# A nanobody against a staphylococcal DUF488 protein

A tryptophan sits on a loop of this DUF488 family protein from an unclassified Staphylococcus, in a site that also takes in lysines and an acidic stretch of helix. Every structure here, and every effect on binding, comes from computation rather than experiment.

Target, possibly a single domain: MTIKIERIYDKQPSSGLRILVDRVWPRGVAKKDAQLDHWLKEVGPTKKLRQWFDHDPEKFESFKEKYIAELQNNASQHESYQQLADIAADTDKKIILLYAAKDTTYNHAIILRDCLEKGTIKTQ

Starting nanobody: QVQLQESGGGLVQAGGSLRLSCAASERTIRHYPMGWFRQAPGREREFLAQISALGGRTYYAESVKDRTTISRDNAKNTVYLEMNNLNADDTGIYFCAALIYDTPFVAEDIDYWGQGTQVTVSS

Numbering is sequential along each chain, not an antibody scheme. Substitutions are always in the binder, and each design is compared with its parent, the best so far.

## The tryptophan loop and nearby lysines

The first design combines Gly56→Glu in CDR2 with Ile100→Glu in CDR3. Gly56's backbone hydrogen-bonds to target Glu79; Ile100 lies against target Asp37 and pairs backbones with Trp39. It ranks lower, with no reliable pose. Both new carboxylates would sit near target acids, suggesting repulsion.

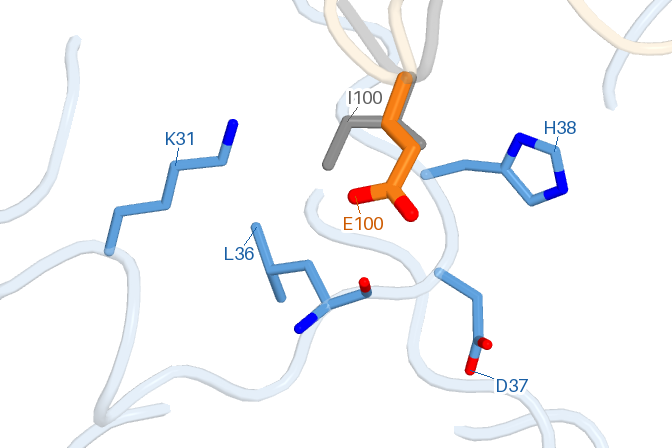
Ile100→Glu near target Asp37 and His38, with the old side chain gray, the new orange and target residues blue. Throughout, dashed lines are the polar contacts of just the one model drawn; the text follows the consensus of the predictions, so the two can differ.

Ala53→Ile alters a contact with target Gln83, and Asp109→Ser a residue whose backbone bonds to target Lys31. Predicted binding is greatly reduced, and the model cannot place the binder confidently. Crowding at 53 or lost charge at 109 could be responsible.

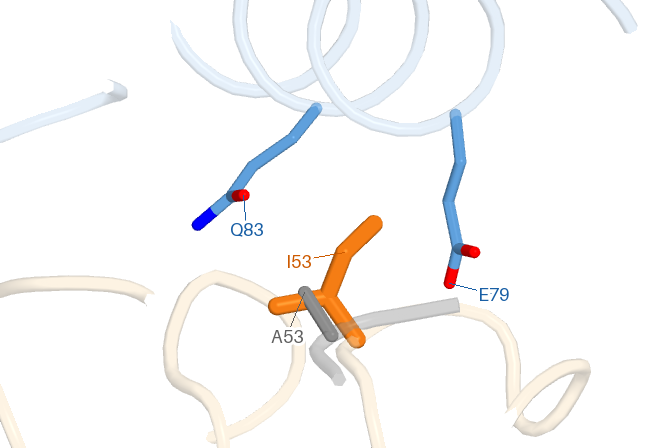
Ala53→Ile beside target Glu79 and Gln83.

Next come Ile100→Ala, beside target Asp37, and Tyr101→Phe, whose ring rests on target Lys31 and Trp39. This design ranks higher and becomes the parent. Ala100 keeps the backbone bond to Trp39, while Phe101 adds target Trp25 and Leu36. A smaller neighbor and no hydroxyl may let the ring settle into this hydrophobic patch.

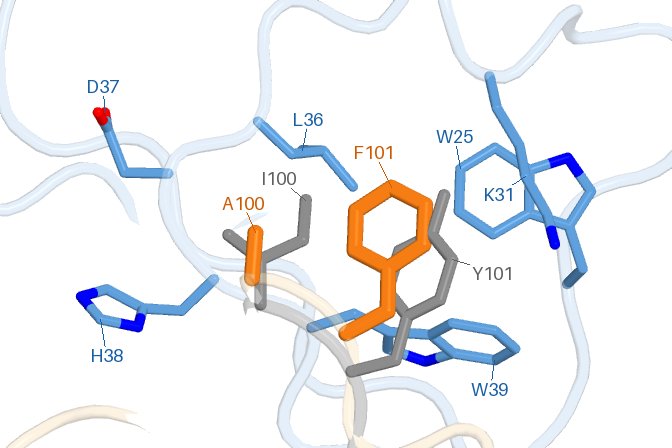
Tyr101→Phe and Ile100→Ala among target Trp25, Lys31, Leu36 and Trp39.

Leu99→Ser and Asp111→Thr change residues without steady contacts; with them, Thr103→Glu changes one touching target Trp39, and Asp109→Glu one grazing target Lys31. Predicted binding improves, and all four carry forward. Glu103 forms salt bridges with target Lys31 and Lys41, and Glu109 with Lys31. The reach of the glutamates plausibly helps, though none is tested alone.

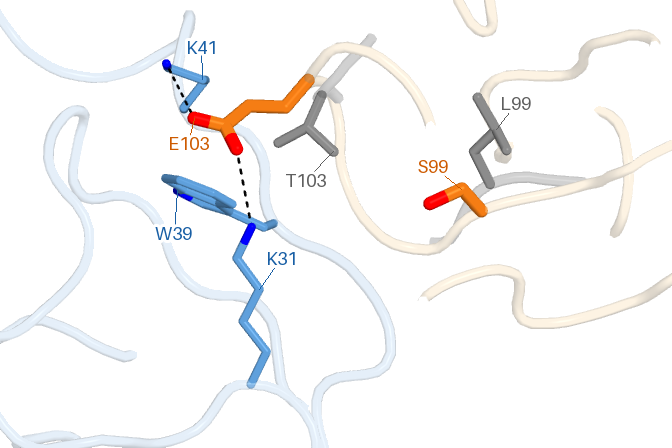
Thr103→Glu and Leu99→Ser, with target Lys31, Trp39 and Lys41.

## The acidic helix and adjoining loop

Ser52→Phe replaces a hydrogen-bond partner of target Glu79, while Ala53→Pro sits against target Gln83. The design ranks lower. Pro53 still meets Gln83, but Phe52 finds no partner and binder Gly56 loses its bond to Glu79, perhaps because proline reshapes the turn.

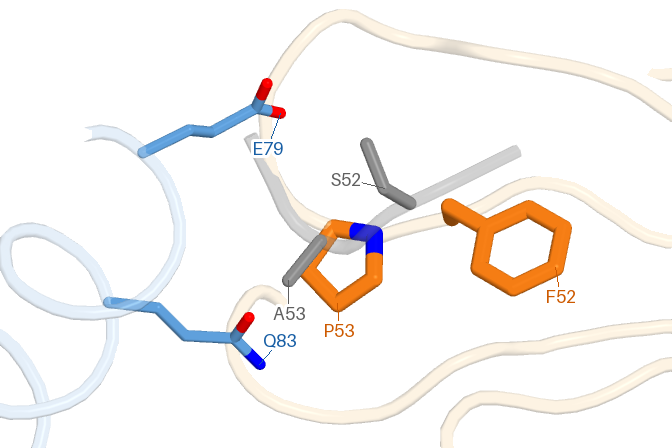
Ala53→Pro and Ser52→Phe near target Glu79 and Gln83.

His31→Met alters a CDR1 residue that touches target Asp86 and Ile87 and hydrogen-bonds to Asp90; Ala100→Asp alters the backbone partner of target Trp39. By the model, binding is much less likely. Methionine loses the Asp90 bond and Asp86 contact, and Asp100 presses against target Asp37, probably pitting like charges against each other.

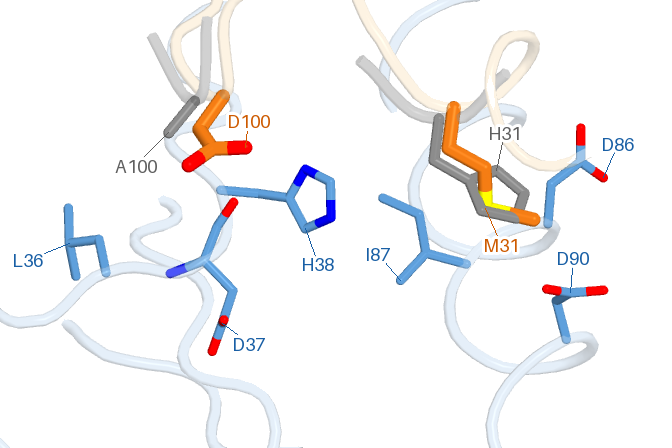
His31→Met and Ala100→Asp, with target Asp37, Asp86, Ile87 and Asp90.

Pro33→Leu, at a glancing contact with target Gln83, accompanies Ser52→Asp, at the hydrogen bond to target Glu79. Predicted binding is essentially unchanged, and the parent stays. Neither new residue holds a contact, but the pose shifts, and new bonds from CDR1 to target Asp37 and His38 may offset the losses.

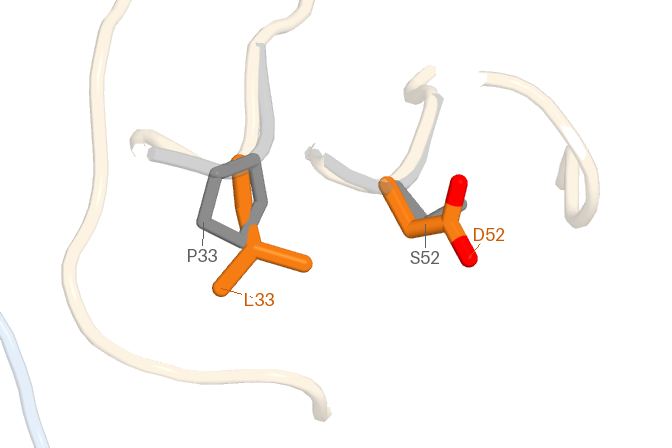
Ser52→Asp and Pro33→Leu, with the old binder laid onto the new pose.

Arg57→Asn replaces a side chain lying against target Glu42, and Ala100→Val enlarges the partner of target Trp39. This pair ranks lower. Asn57 only brushes target Glu79; Val100 keeps the backbone bond and touches target Asp37, as isoleucine and aspartate did. Space there may be tight.

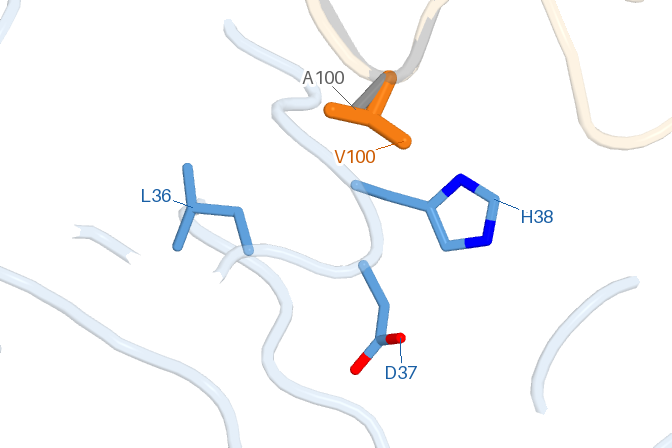
Ala100→Val beside target Leu36, Asp37 and His38.

Arg27→Phe and Glu109→Asp alter salt-bridge partners of target Asp90 and Lys31, respectively, while Gly56→Tyr and Arg57→Leu alter contacts with target Glu79 and Glu42. Predicted binding falls sharply. Tyr56 keeps its backbone bond and Asp109 its bridge, but Phe27 and Leu57 touch nothing steadily. Removing two arginines facing an acidic surface is a plausible cost.

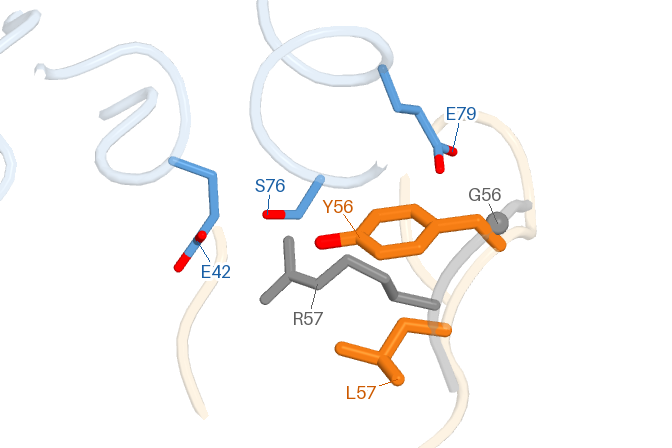
Gly56→Tyr and Arg57→Leu near target Glu42, Ser76 and Glu79.

## Across both faces of the site

Ser52→Phe and Arg57→Asn, at the contacts with target Glu79 and Glu42, join Phe101→Leu in the hydrophobic patch and Glu103→Leu at the bridges to target Lys31 and Lys41. The design ranks lower. Both leucines touch Lys31 and Trp39, but the bridges vanish and the new CDR2 residues have no steady partners. Hydrophobic contact may not replace charge pairing here.

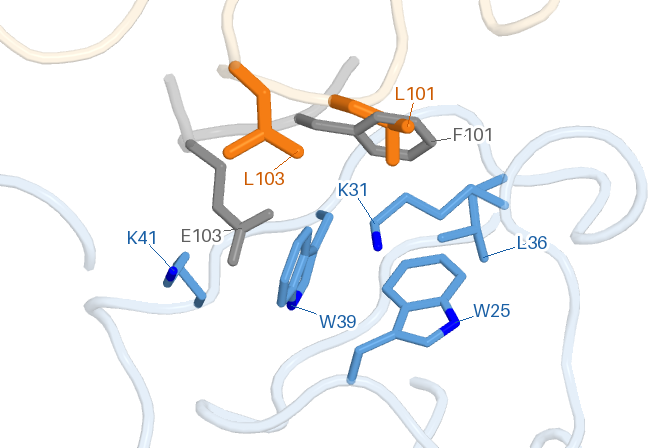
Phe101→Leu and Glu103→Leu among target Trp25, Lys31, Trp39 and Lys41.

Leu54→Thr and Gly56→Ser change residues contacting target Glu79, alongside Glu109→Asp at the bridge to target Lys31 and Ile110→Val, which has no steady partner. The model finds binding less likely. The pose moves, Thr54 and Ser56 leave the target, and Asp109 scarcely reaches Lys31. Loosening at both ends may explain the decline.

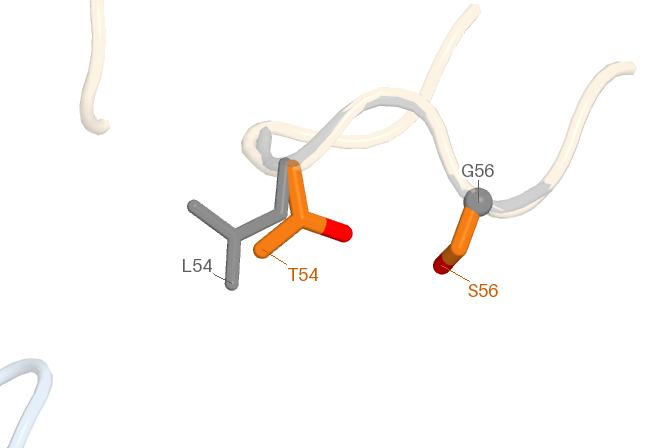
Leu54→Thr and Gly56→Ser, with the old binder laid onto the new pose.

Ser52→Tyr and Arg57→Ser again replace the partners of target Glu79 and Glu42. Predicted binding improves, making this the new parent. Neither new residue steadily touches the target; instead, binder Glu26 gains a bridge to target Lys93, and binder Arg27 and Thr28 settle against Asp90. The benefit looks indirect, and the contacts do not explain why this pair differs from phenylalanine and asparagine.

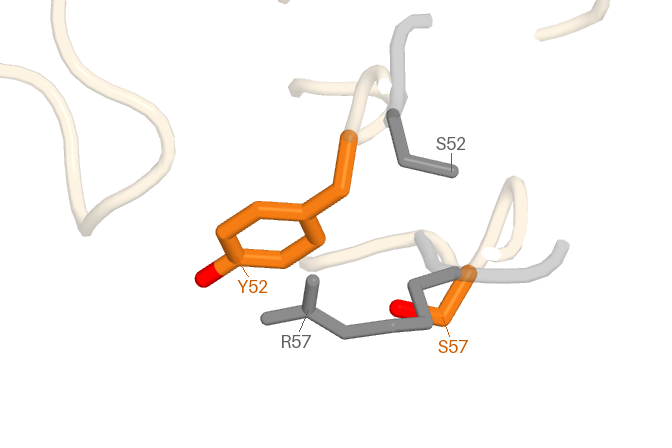
Arg57→Ser and Ser52→Tyr, with the old binder laid onto the new pose.

Glu26→Arg changes the partner of target Lys93, Tyr32→Phe a hydrogen-bond partner of target Asp37, Leu54→Arg a contact with target Glu79, and Phe101→Tyr the ring in the patch. The ranking holds about level, so the parent remains. Arg54 bridges to Glu79 and Tyr101 bonds to the backbone of target Lys31, but the Lys93 and Asp37 bonds go, as does binder Arg27's bridge to Asp90. Gains and losses seem to cancel.

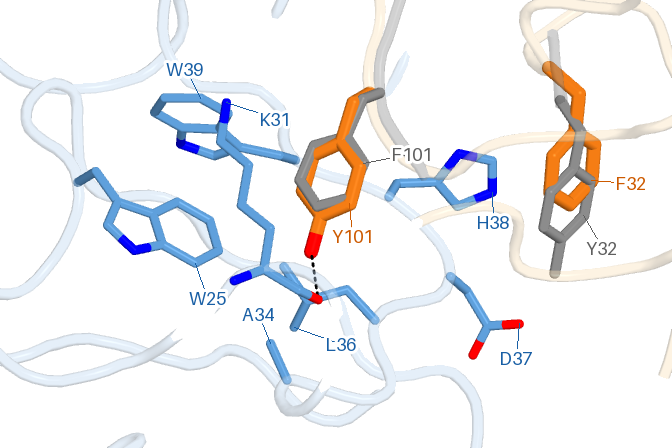
Phe101→Tyr and Tyr32→Phe, with target Trp25, Lys31, Asp37, His38 and Trp39.

## The surroundings of target Asp37 and Asp90

Arg30→Tyr replaces a salt-bridge partner of target Asp90, and Phe101→Asn the ring against target Trp39. Ser99→Gly and Tyr112→Leu alter residues that respectively graze and hydrogen-bond to target Asp37. The design ranks far lower and yields no dependable pose. Several anchors change together, so the cause is unresolved.

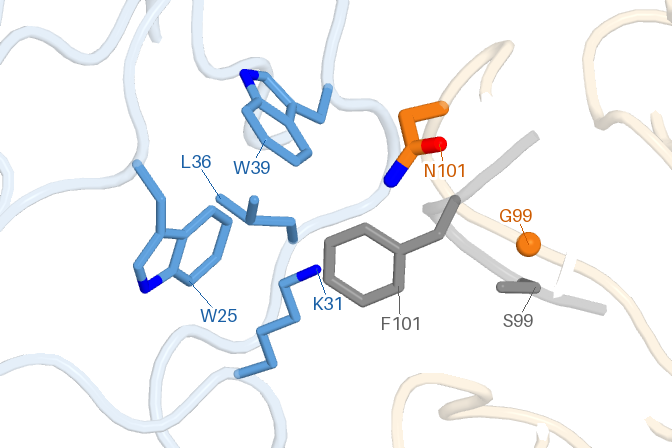
Phe101→Asn and Ser99→Gly, with target Trp25, Lys31, Leu36 and Trp39.

His31→Arg, against target Asp86, Ile87 and Asp90, is paired with Phe101→Leu in the patch. Predicted binding drops steeply, leaving the pose uncertain. Leu101 allowed a pose earlier, which hints that arginine fits poorly despite its complementary charge, though the parent differs.

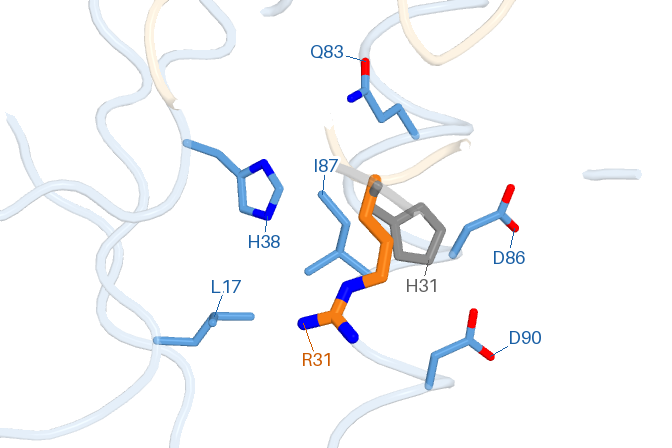
His31→Arg among target His38, Asp86, Ile87 and Asp90.

Arg27→Lys and Tyr32→Val change residues bonded to target Asp90 and Asp37, respectively; Ala53→Tyr and Leu54→Ile change ones grazing target Gln83 and touching Glu79. Binding becomes far less likely, by the model. Tyr53 bonds to target Asp86 and Ile54 widens its contacts, but Lys27 forms no bridge, Val32 leaves Asp37, and the bridge to target Lys93 disappears. The CDR2 gains apparently cannot repay the CDR1 losses.

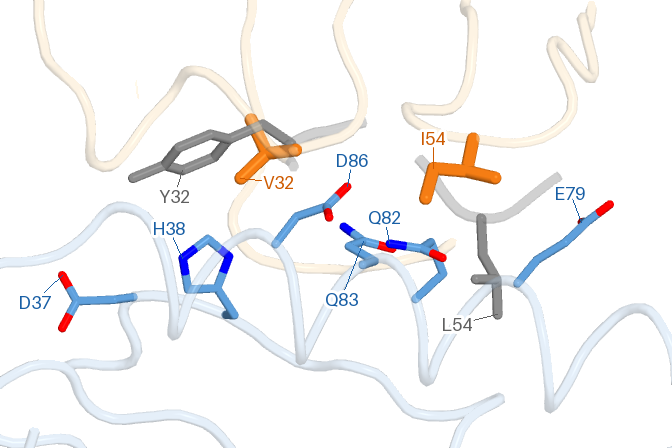
Leu54→Ile and Tyr32→Val near target Asp37, His38, Glu79 and Gln83, with the old binder laid onto the new pose.

Within CDR3, Ser99→Val and Tyr112→Gln alter neighbors of target Asp37, Glu109→Ser a contact with target Lys31, and Thr111→Ser a hydrogen-bond partner of target Leu36's backbone. This design ranks much lower, without a trustworthy pose. The base of the loop may need these side chains to hold its shape against the target.

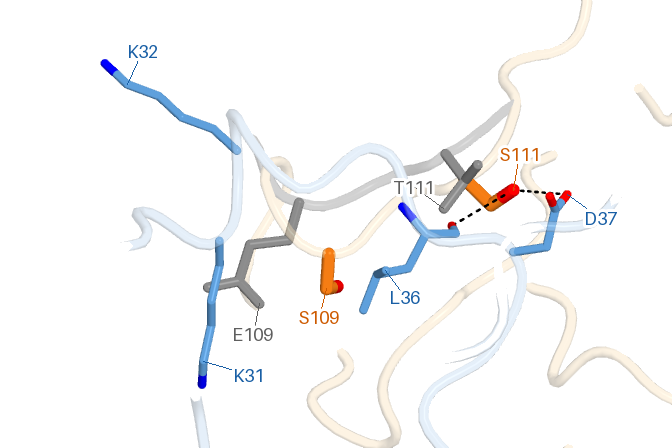
Thr111→Ser and Glu109→Ser near target Lys31, Lys32, Leu36 and Asp37.

Arg27→Val and Glu103→Ile replace salt-bridge partners of target Asp90 and Lys31, together with Tyr32→Phe at the bond to target Asp37 and Leu54→Phe against target Glu79. Predicted binding is strongly reduced. Both phenylalanines stay in contact, but those polar links and the bridge to target Lys93 are gone. This largely charged surface seems to offer hydrophobic replacements little.

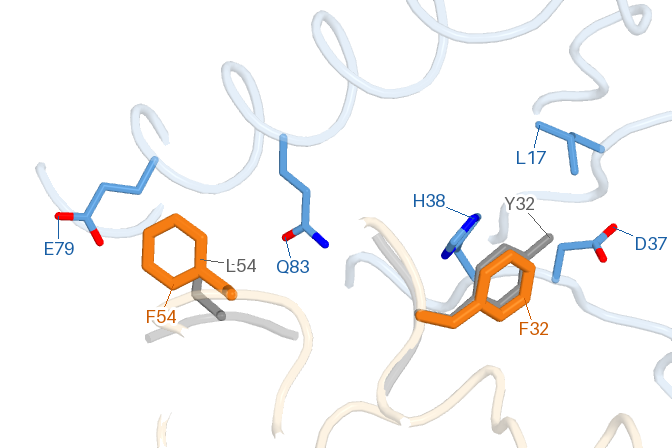
Tyr32→Phe and Leu54→Phe, with target Asp37, His38, Glu79 and Gln83.

## What the target asks of a binder

The best design carries Ser52→Tyr, Arg57→Ser, Leu99→Ser, Ile100→Ala, Tyr101→Phe, Thr103→Glu, Asp109→Glu and Asp111→Thr. It ranks far above the start, with a confidently predicted interface.

Final nanobody: QVQLQESGGGLVQAGGSLRLSCAASERTIRHYPMGWFRQAPGREREFLAQIYALGGSTYYAESVKDRTTISRDNAKNTVYLEMNNLNADDTGIYFCAASAFDEPFVAEEITYWGQGTQVTVSS

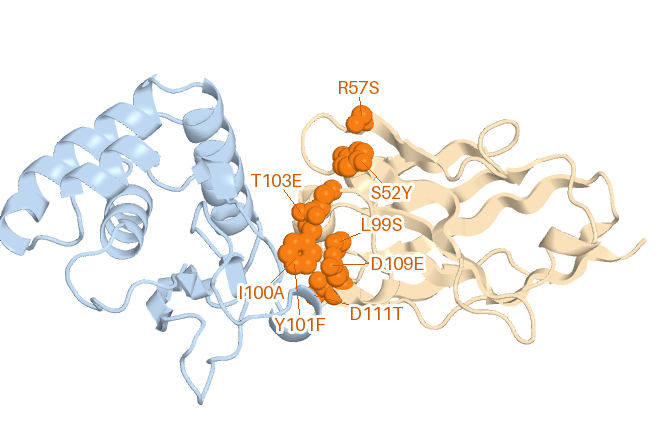
The final complex, target pale blue and binder pale orange, with side chains that differ from the start as orange spheres.

Because substitutions came in groups, each preference is an inference. In CDR3, the predictions favor a small residue at 100, pairing backbones with target Trp39, and an aromatic ring at 101 against target Trp25, Lys31, Leu36 and Trp39. They favor glutamates at 103 and 109 beside target Lys31, with binder Thr111 and Tyr112 bonding to target Leu36 and Asp37.

In CDR1, they favor Arg27, Arg30 and His31 around target Asp90, Glu26 facing target Lys93, and Tyr32 bonding to target Asp37. CDR2 ends with little direct contact beyond Leu54 on target Glu79.

The predictions discourage acidic or branched residues at binder position 100, nonaromatic ones at 101, replacing binder His31, and trading salt bridges for hydrophobic side chains.